The target, an IDEAL domain-containing protein from Bacillaceae: MNNHHKSYKDNMKQRAMKKKQEQETFELELYAQLILDEAVFTFQEERHQQTIDQALDQRDEKAFKEASEQYVAFLRSYKQELHFD

The starting nanobody: QVQLQESGGGLVQAGGSLRLSCTTSGFTGRLHPDSWFRQAPGEEREFVGEISGLDGSTRYADSVKGRFTISRDNAKNTFYLQMNSLKTEDTAVYYCARKYKPRLLRGGPVIRPWGQGTQVTVSS

Backbone model:
Amino acid sequence: MNNHHKSYKDNMKQRAMKKKQEQETFELELYAQLILDEAVFTFQEERHQQTIDQALDQRDEKAFKEASEQYVAFLRSYKQELHFD
Amino acid sequence: QVQLQESGGGLVQAGGSLRLSCTTSGFTGRLHPDSWFRQAPGEEREFVGEISGLDGSTRYADSVKGRFTISRDNAKNTFYLQMNSLKTEDTAVYYCARKYKPRLLRGGPVIRPWGQGTQVTVSS
Repeated sequence: MNNHHKSYKDNMKQRAMKKKQEQETFELELYAQLILDEAVFTFQEERHQQTIDQALDQRDEKAFKEASEQYVAFLRSYKQELHFD
Repeated sequence: QVQLQESGGGLVQAGGSLRLSCTTSGFTGRLHPDSWFRQAPGEEREFVGEISGLDGSTRYADSVKGRFTISRDNAKNTFYLQMNSLKTEDTAVYYCARKYKPRLLRGGPVIRPWGQGTQVTVSS
């Protein structure tokens, strides 16, 4: 009979701790995804900037216009995905 | 954890100006816009404006367009709301906010950390 009463209290404590652990894990995963999103964006932006810099170094006006338009489209696609109404 | 802290609220006469600041700490990034909202007594929180970290573009609610300006100082992790030509109907608690939406995991939850708010009171 004492095992039934003791088991009930232990089960309630375990449920509370499991809920807290699940919430903390969820938050960690979310922040990890946000950090990765920032890193991916930064990498892609750097590649666009390198293409623009190459066009400027070569004094190639056509390549510069194309690279600049691609960079603007890249930023626009990110804004559309992250835009808030 | 992300934390936002507003400052710069106060009492100002109609026609006057006030500058609010929002300092962010914890996770910071460029992908998600920084926003200002306000809430008058008995009303729901209303969008005031936002600034993109990607290209610095801004947008504003019609009620404040032309009078309010949002700017950002990435080095200080701070963004601002410059309020000019203030009216009594601008009286509210002003909140800064940032909305985070994971891009790489579709269907991920949205987080909206808010500041504690700063009171702006415009007297006639």

The site comprised a helical stretch from Phe26 to Glu45, another around Tyr78 to Leu82, and the His83–Asp85 tail. The binder's CDR1 lay mostly along the first stretch, CDR2 reached toward the second and the tail, and CDR3 spanned both. Structures and binding changes alike came from prediction, with nothing measured at the bench. Numbering is sequential along each chain; swaps refer to the binder, and three-letter residues to the target unless marked otherwise.

The first design, L54N/R59S/Y100K, replaced a leucine lying against Phe41, Tyr78 and Lys79, an arginine holding His83 and the Phe84 backbone, and a tyrosine on Leu34. With these swaps introduced, predicted affinity fell sharply. No reliable pose emerged, but putting polar groups against greasy surfaces may have contributed.

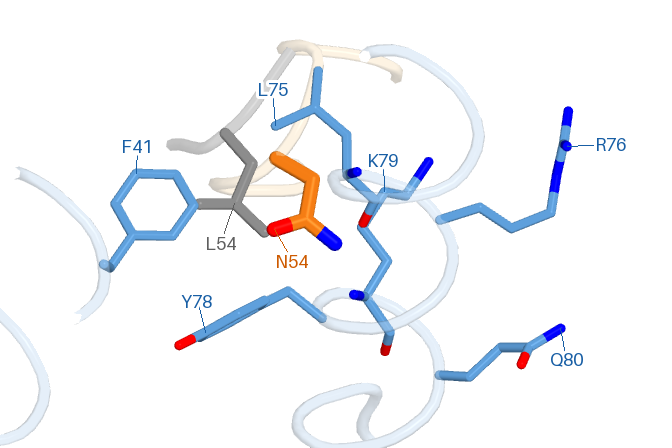
L54N near target Phe41, Tyr78 and Lys79, with the old side chain gray, the new one orange and target residues blue. Throughout, dashed lines are the polar contacts of just the one model drawn; the description keeps to bonds found in a majority of the models.

F27L/H32D/L54Y changed that same leucine, a phenylalanine resting on Tyr31, Leu34, Ile35 and Glu38, and a histidine grazing Glu38. We'd expect this variant to bind more weakly than the working design, still the starting sequence. Its placement was uncertain, though an aspartate near Glu38 could have been repelled.

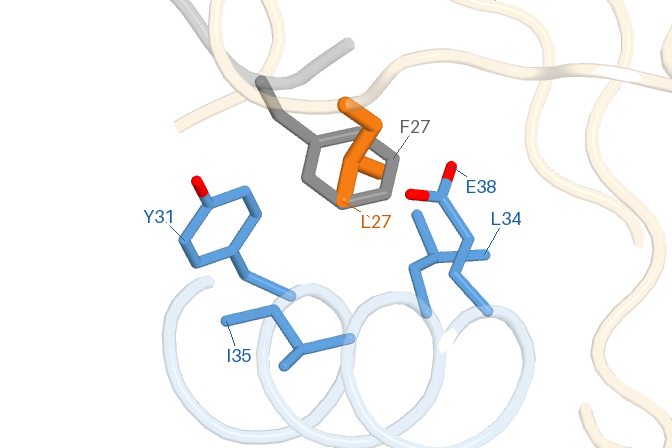
F27L beside target Tyr31, Leu34, Ile35 and Glu38.

D55I/Y100H/R103N altered the salt-bridge partner of Lys79, the tyrosine on Leu34, and an arginine bonded to Asp37, Tyr78 and Glu81. The prediction was a large regression. There was no dependable pose, but giving up both salt bridges was a plausible cost.

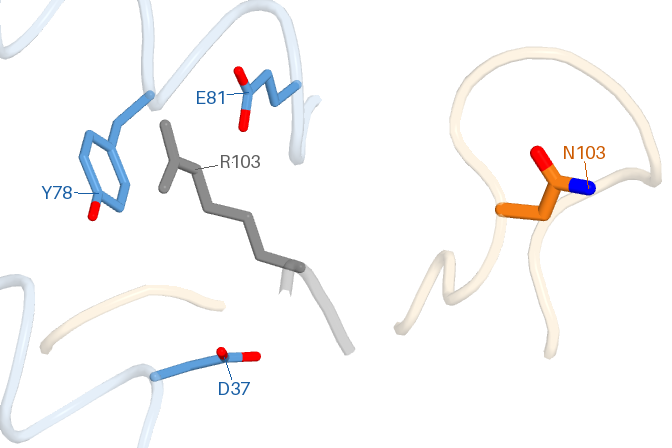
R103N near target Asp37, Tyr78 and Glu81.

G29H/P33I/P102N replaced a glycine near Glu38, a proline brushing Leu82 and Phe84, and another against Leu30, Gln33 and Leu34. Modelled affinity dropped. The geometry was unresolved; glycine and proline shape loops, so the backbone may have shifted.

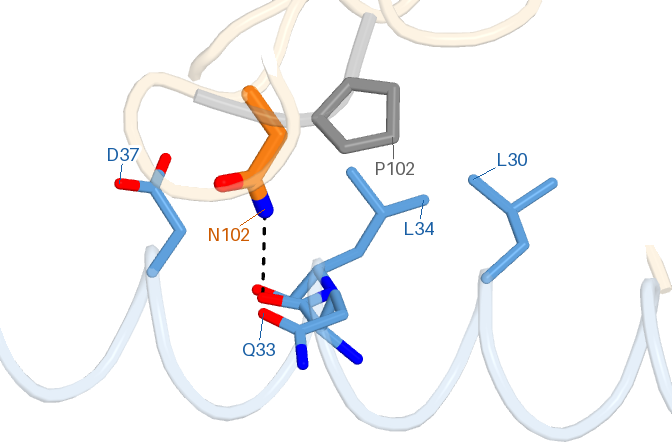
P102N among target Leu30, Gln33 and Leu34.

P33Q/D55Y/Y100F changed the proline near Leu82, the aspartate paired with Lys79 and the tyrosine on Leu34. We'd expect much weaker binding here. Without a trustworthy pose, the missing charge pair was only one suspect.

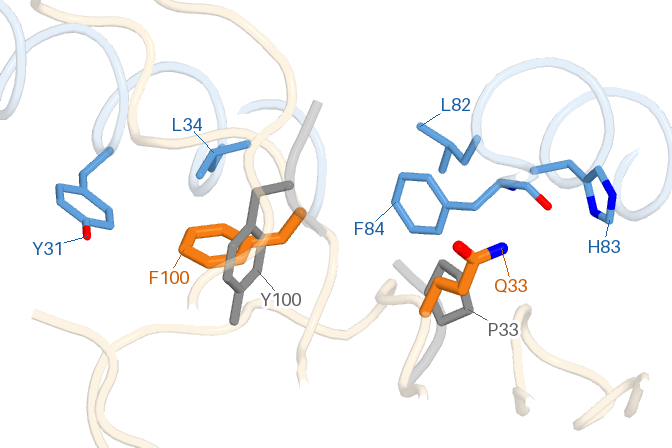
P33Q/Y100F with target Leu34, Leu82 and Phe84.

H32Q/E50L/P109V involved light contacts near Glu38 and His83, plus a proline on Phe26. In the prediction, this was a steep step down from the working design. The binder could not be placed reliably, and those modest contacts did not explain the loss.

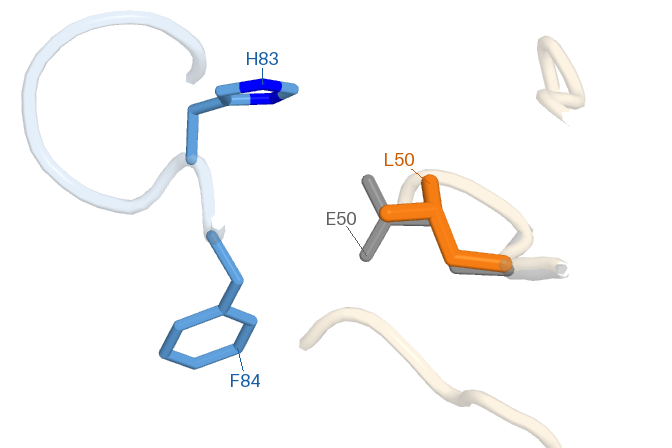
E50L beside target His83 and Phe84.

G29N/S52K/D55S replaced the glycine near Glu38, a serine skimming Lys79 and that lysine's aspartate partner. Computed affinity declined. No pose was convincing, but adding a positive charge near Lys79 while removing a negative one probably hurt.

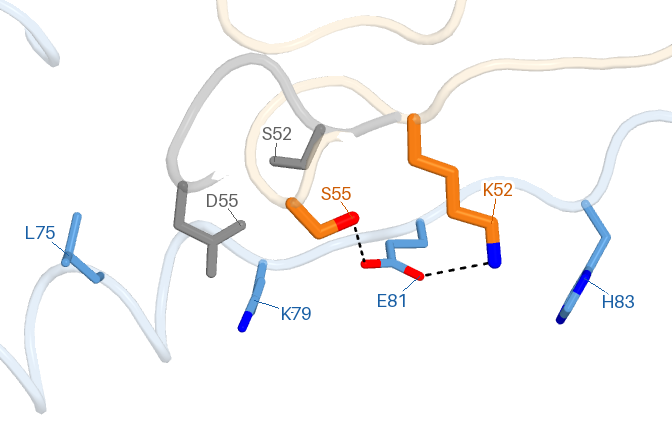
S52K/D55S around target Lys79 and His83.

E50R/L104R put arginines in place of a glutamate near His83 and a leucine seated on Leu36, Asp37 and Val40. Binding would be expected to be far weaker. The arrangement was unclear, although the largely greasy seat may have tolerated charge poorly.

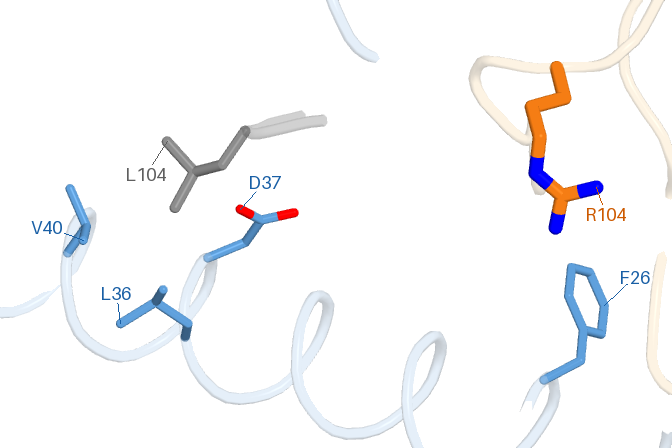
L104R near target Leu36, Asp37 and Val40.

K101R/R103L changed a lysine loosely touching Leu82 and the arginine bonded to Asp37, Tyr78 and Glu81. Predicted binding was essentially unchanged, and the working design stayed. The new arginine hydrogen-bonded to His83, while the leucine kept the backbone bond to Asp37 and lay against Tyr78, Glu81 and Leu82. These contacts perhaps offset the lost salt bridge.

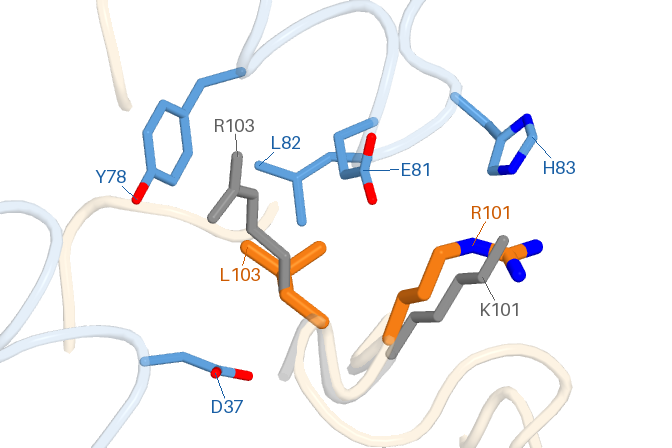
K101R/R103L with target Asp37, Tyr78, Glu81, Leu82 and His83.

P33V/S52A/L104Y replaced the proline near Leu82, the serine near Lys79 and the leucine on Leu36, Asp37 and Val40. Predicted affinity rose, and this became the working design. The valine settled against Leu82 and His83, whereas the alanine and tyrosine made only glancing contact. Closer packing by the tail may have helped, but no swap was tested alone.

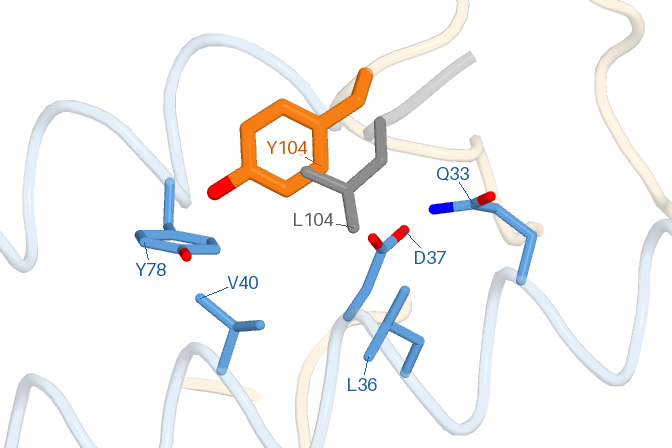
L104Y beside target Gln33, Asp37, Val40 and Tyr78.

D55P/Y104S/L105V changed the partner of Lys79 and the tyrosine and leucine that both brushed Gln33. We'd expect binding far below the working design's. No clear pose resulted; proline may have strained CDR2 as smaller side chains withdrew CDR3 surface.

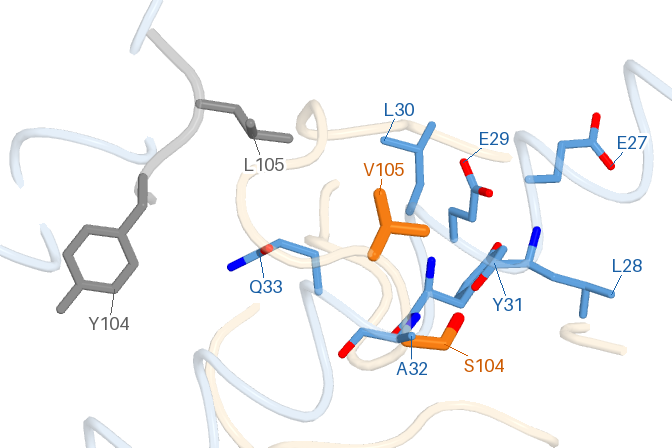
Y104S/L105V near target Leu30 and Gln33.

A52D/P102Y replaced an alanine just reaching His83 and a proline on Leu34. The computed result was a regression. The tyrosine still met Leu34 and the aspartate grazed Lys79, but binder Glu50 and binder Lys99 lost their hydrogen bonds to His83 and the Leu82 backbone, respectively, suggesting a looser hold on the tail.

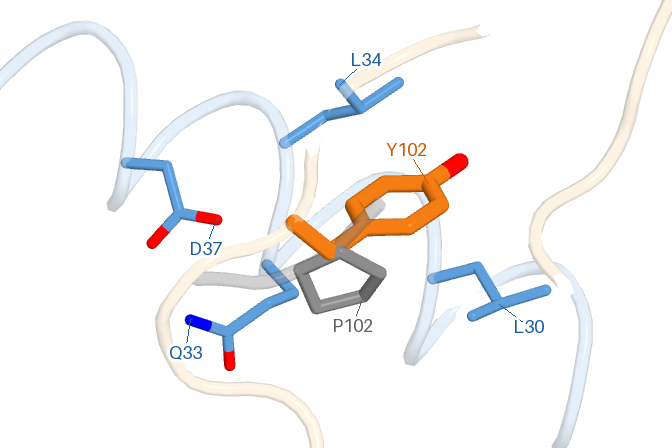
P102Y among target Leu30, Gln33, Leu34 and Asp37.

K101H/I111Y/R112F changed a lysine now on Phe84, an isoleucine on Leu30 and an arginine with no consistent partner. Modelled affinity increased, and all three swaps were carried forward. The histidine bonded to the Glu81 and Phe84 backbones, the tyrosine bonded to Asp85, and the phenylalanine covered Glu27 and Leu30. Together these apparently outweighed lost salt bridges to Lys79 and Glu81.

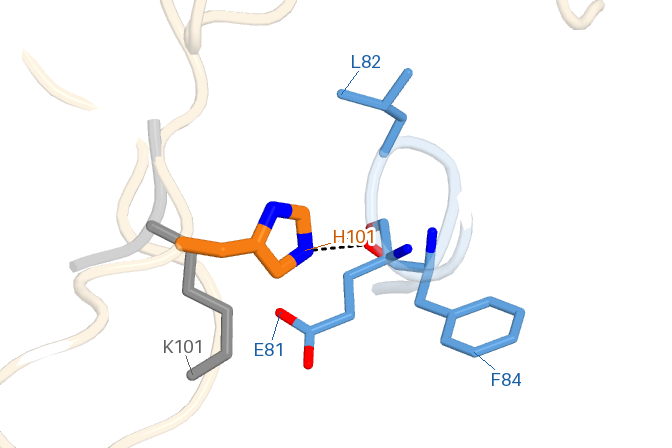
K101H beside target Glu81, Leu82 and Phe84.

F27M/G53A replaced the phenylalanine on Leu34, Ile35 and Glu38, and a glycine without lasting target contact. We'd expect stronger binding from this variant, which became the working design. Methionine retained Leu34 and Ile35, and the alanine found no partner. The contacts did not explain the gain, though a more adaptable side chain or stiffer CDR2 might.

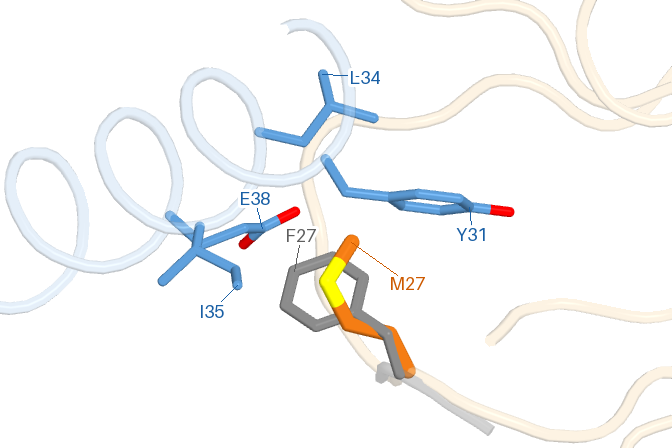
F27M against target Leu34 and Ile35.

Y104L/F112R restored two starting residues, removing a tyrosine now on Leu36 and Asp37 and a phenylalanine on Glu27, Leu30 and Tyr31. The prediction slipped below the working design. Leucine kept Leu36 and arginine formed a salt bridge with Glu27, but binder Val2 lost its hold on Tyr31. The charge pair seemingly could not replace the aromatic packing.

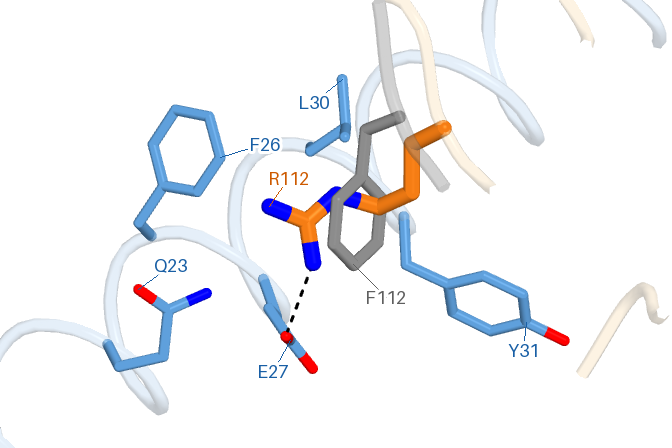
F112R near target Glu27, Leu30 and Tyr31.

G29R/L54F enlarged the glycine near Glu38 and the leucine on Phe41 and Tyr78. Predicted affinity fell steeply. The arginine met Glu38 and the phenylalanine added Leu75, Lys79 and Leu82, yet contacts elsewhere with Leu34, His83 and the Leu82 backbone disappeared. The extra bulk may have levered the binder out of position.

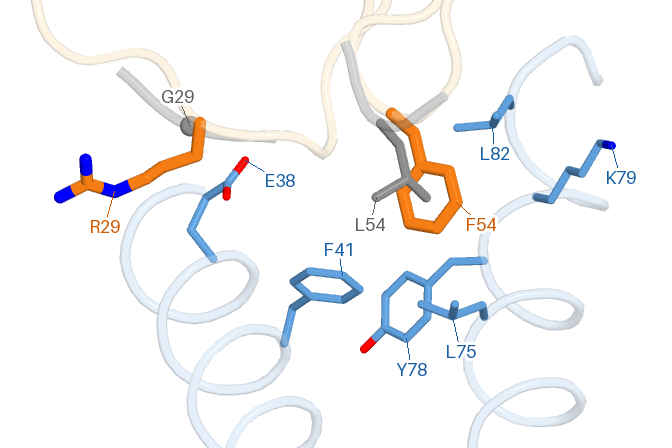
G29R/L54F with target Glu38, Phe41, Tyr78 and Leu82.

The best design overall carried F27M/P33V/S52A/G53A/K101H/L104Y/I111Y/R112F. It was predicted to bind far better than the start, with a confidently modelled interface.

Its sequence: QVQLQESGGGLVQAGGSLRLSCTTSGMTGRLHVDSWFRQAPGEEREFVGEIAALDGSTRYADSVKGRFTISRDNAKNTFYLQMNSLKTEDTAVYYCARKYHPRYLRGGPVYFPWGQGTQVTVSS

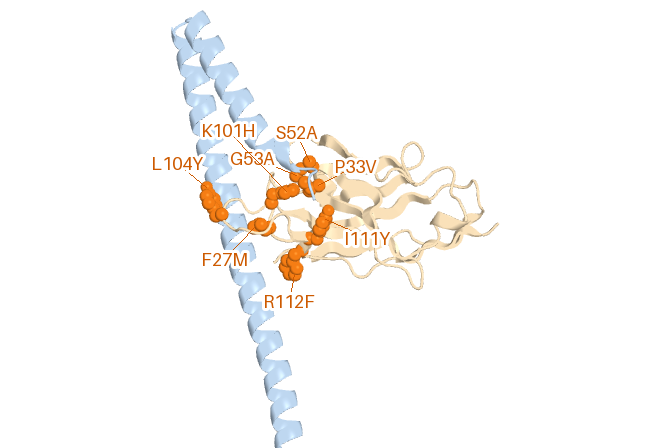
The final complex, target pale blue and binder pale orange, with side chains that differ from the start as orange spheres.

Along the first helix, the predictions favored hydrophobic cover: binder Met27 and binder Tyr100 on Leu34, binder Leu31 on Phe41, and aromatics at binder positions 104 and 112 on Leu36 and Leu30, respectively. Binder Arg30 paired with Glu45, and backbone hydrogen bonds held Asp37 and Glu38. Toward the tail, they favored small nonpolar residues at binder positions 33 and 52 against Leu82, and polar partners at 59, 99, 101 and 111 for the exposed backbone and Asp85. Binder position 103 accepted arginine or, alongside K101R, leucine.

Because swaps always came in groups, the warnings are tentative. The predictions disfavored designs that enlarged binder Gly29, replaced the binder's Leu54, Asp55 or Pro102, or put arginine or serine at its position 104. They favored a binder that covered the helix's greasy face while keeping its hydrogen bonds to the tail.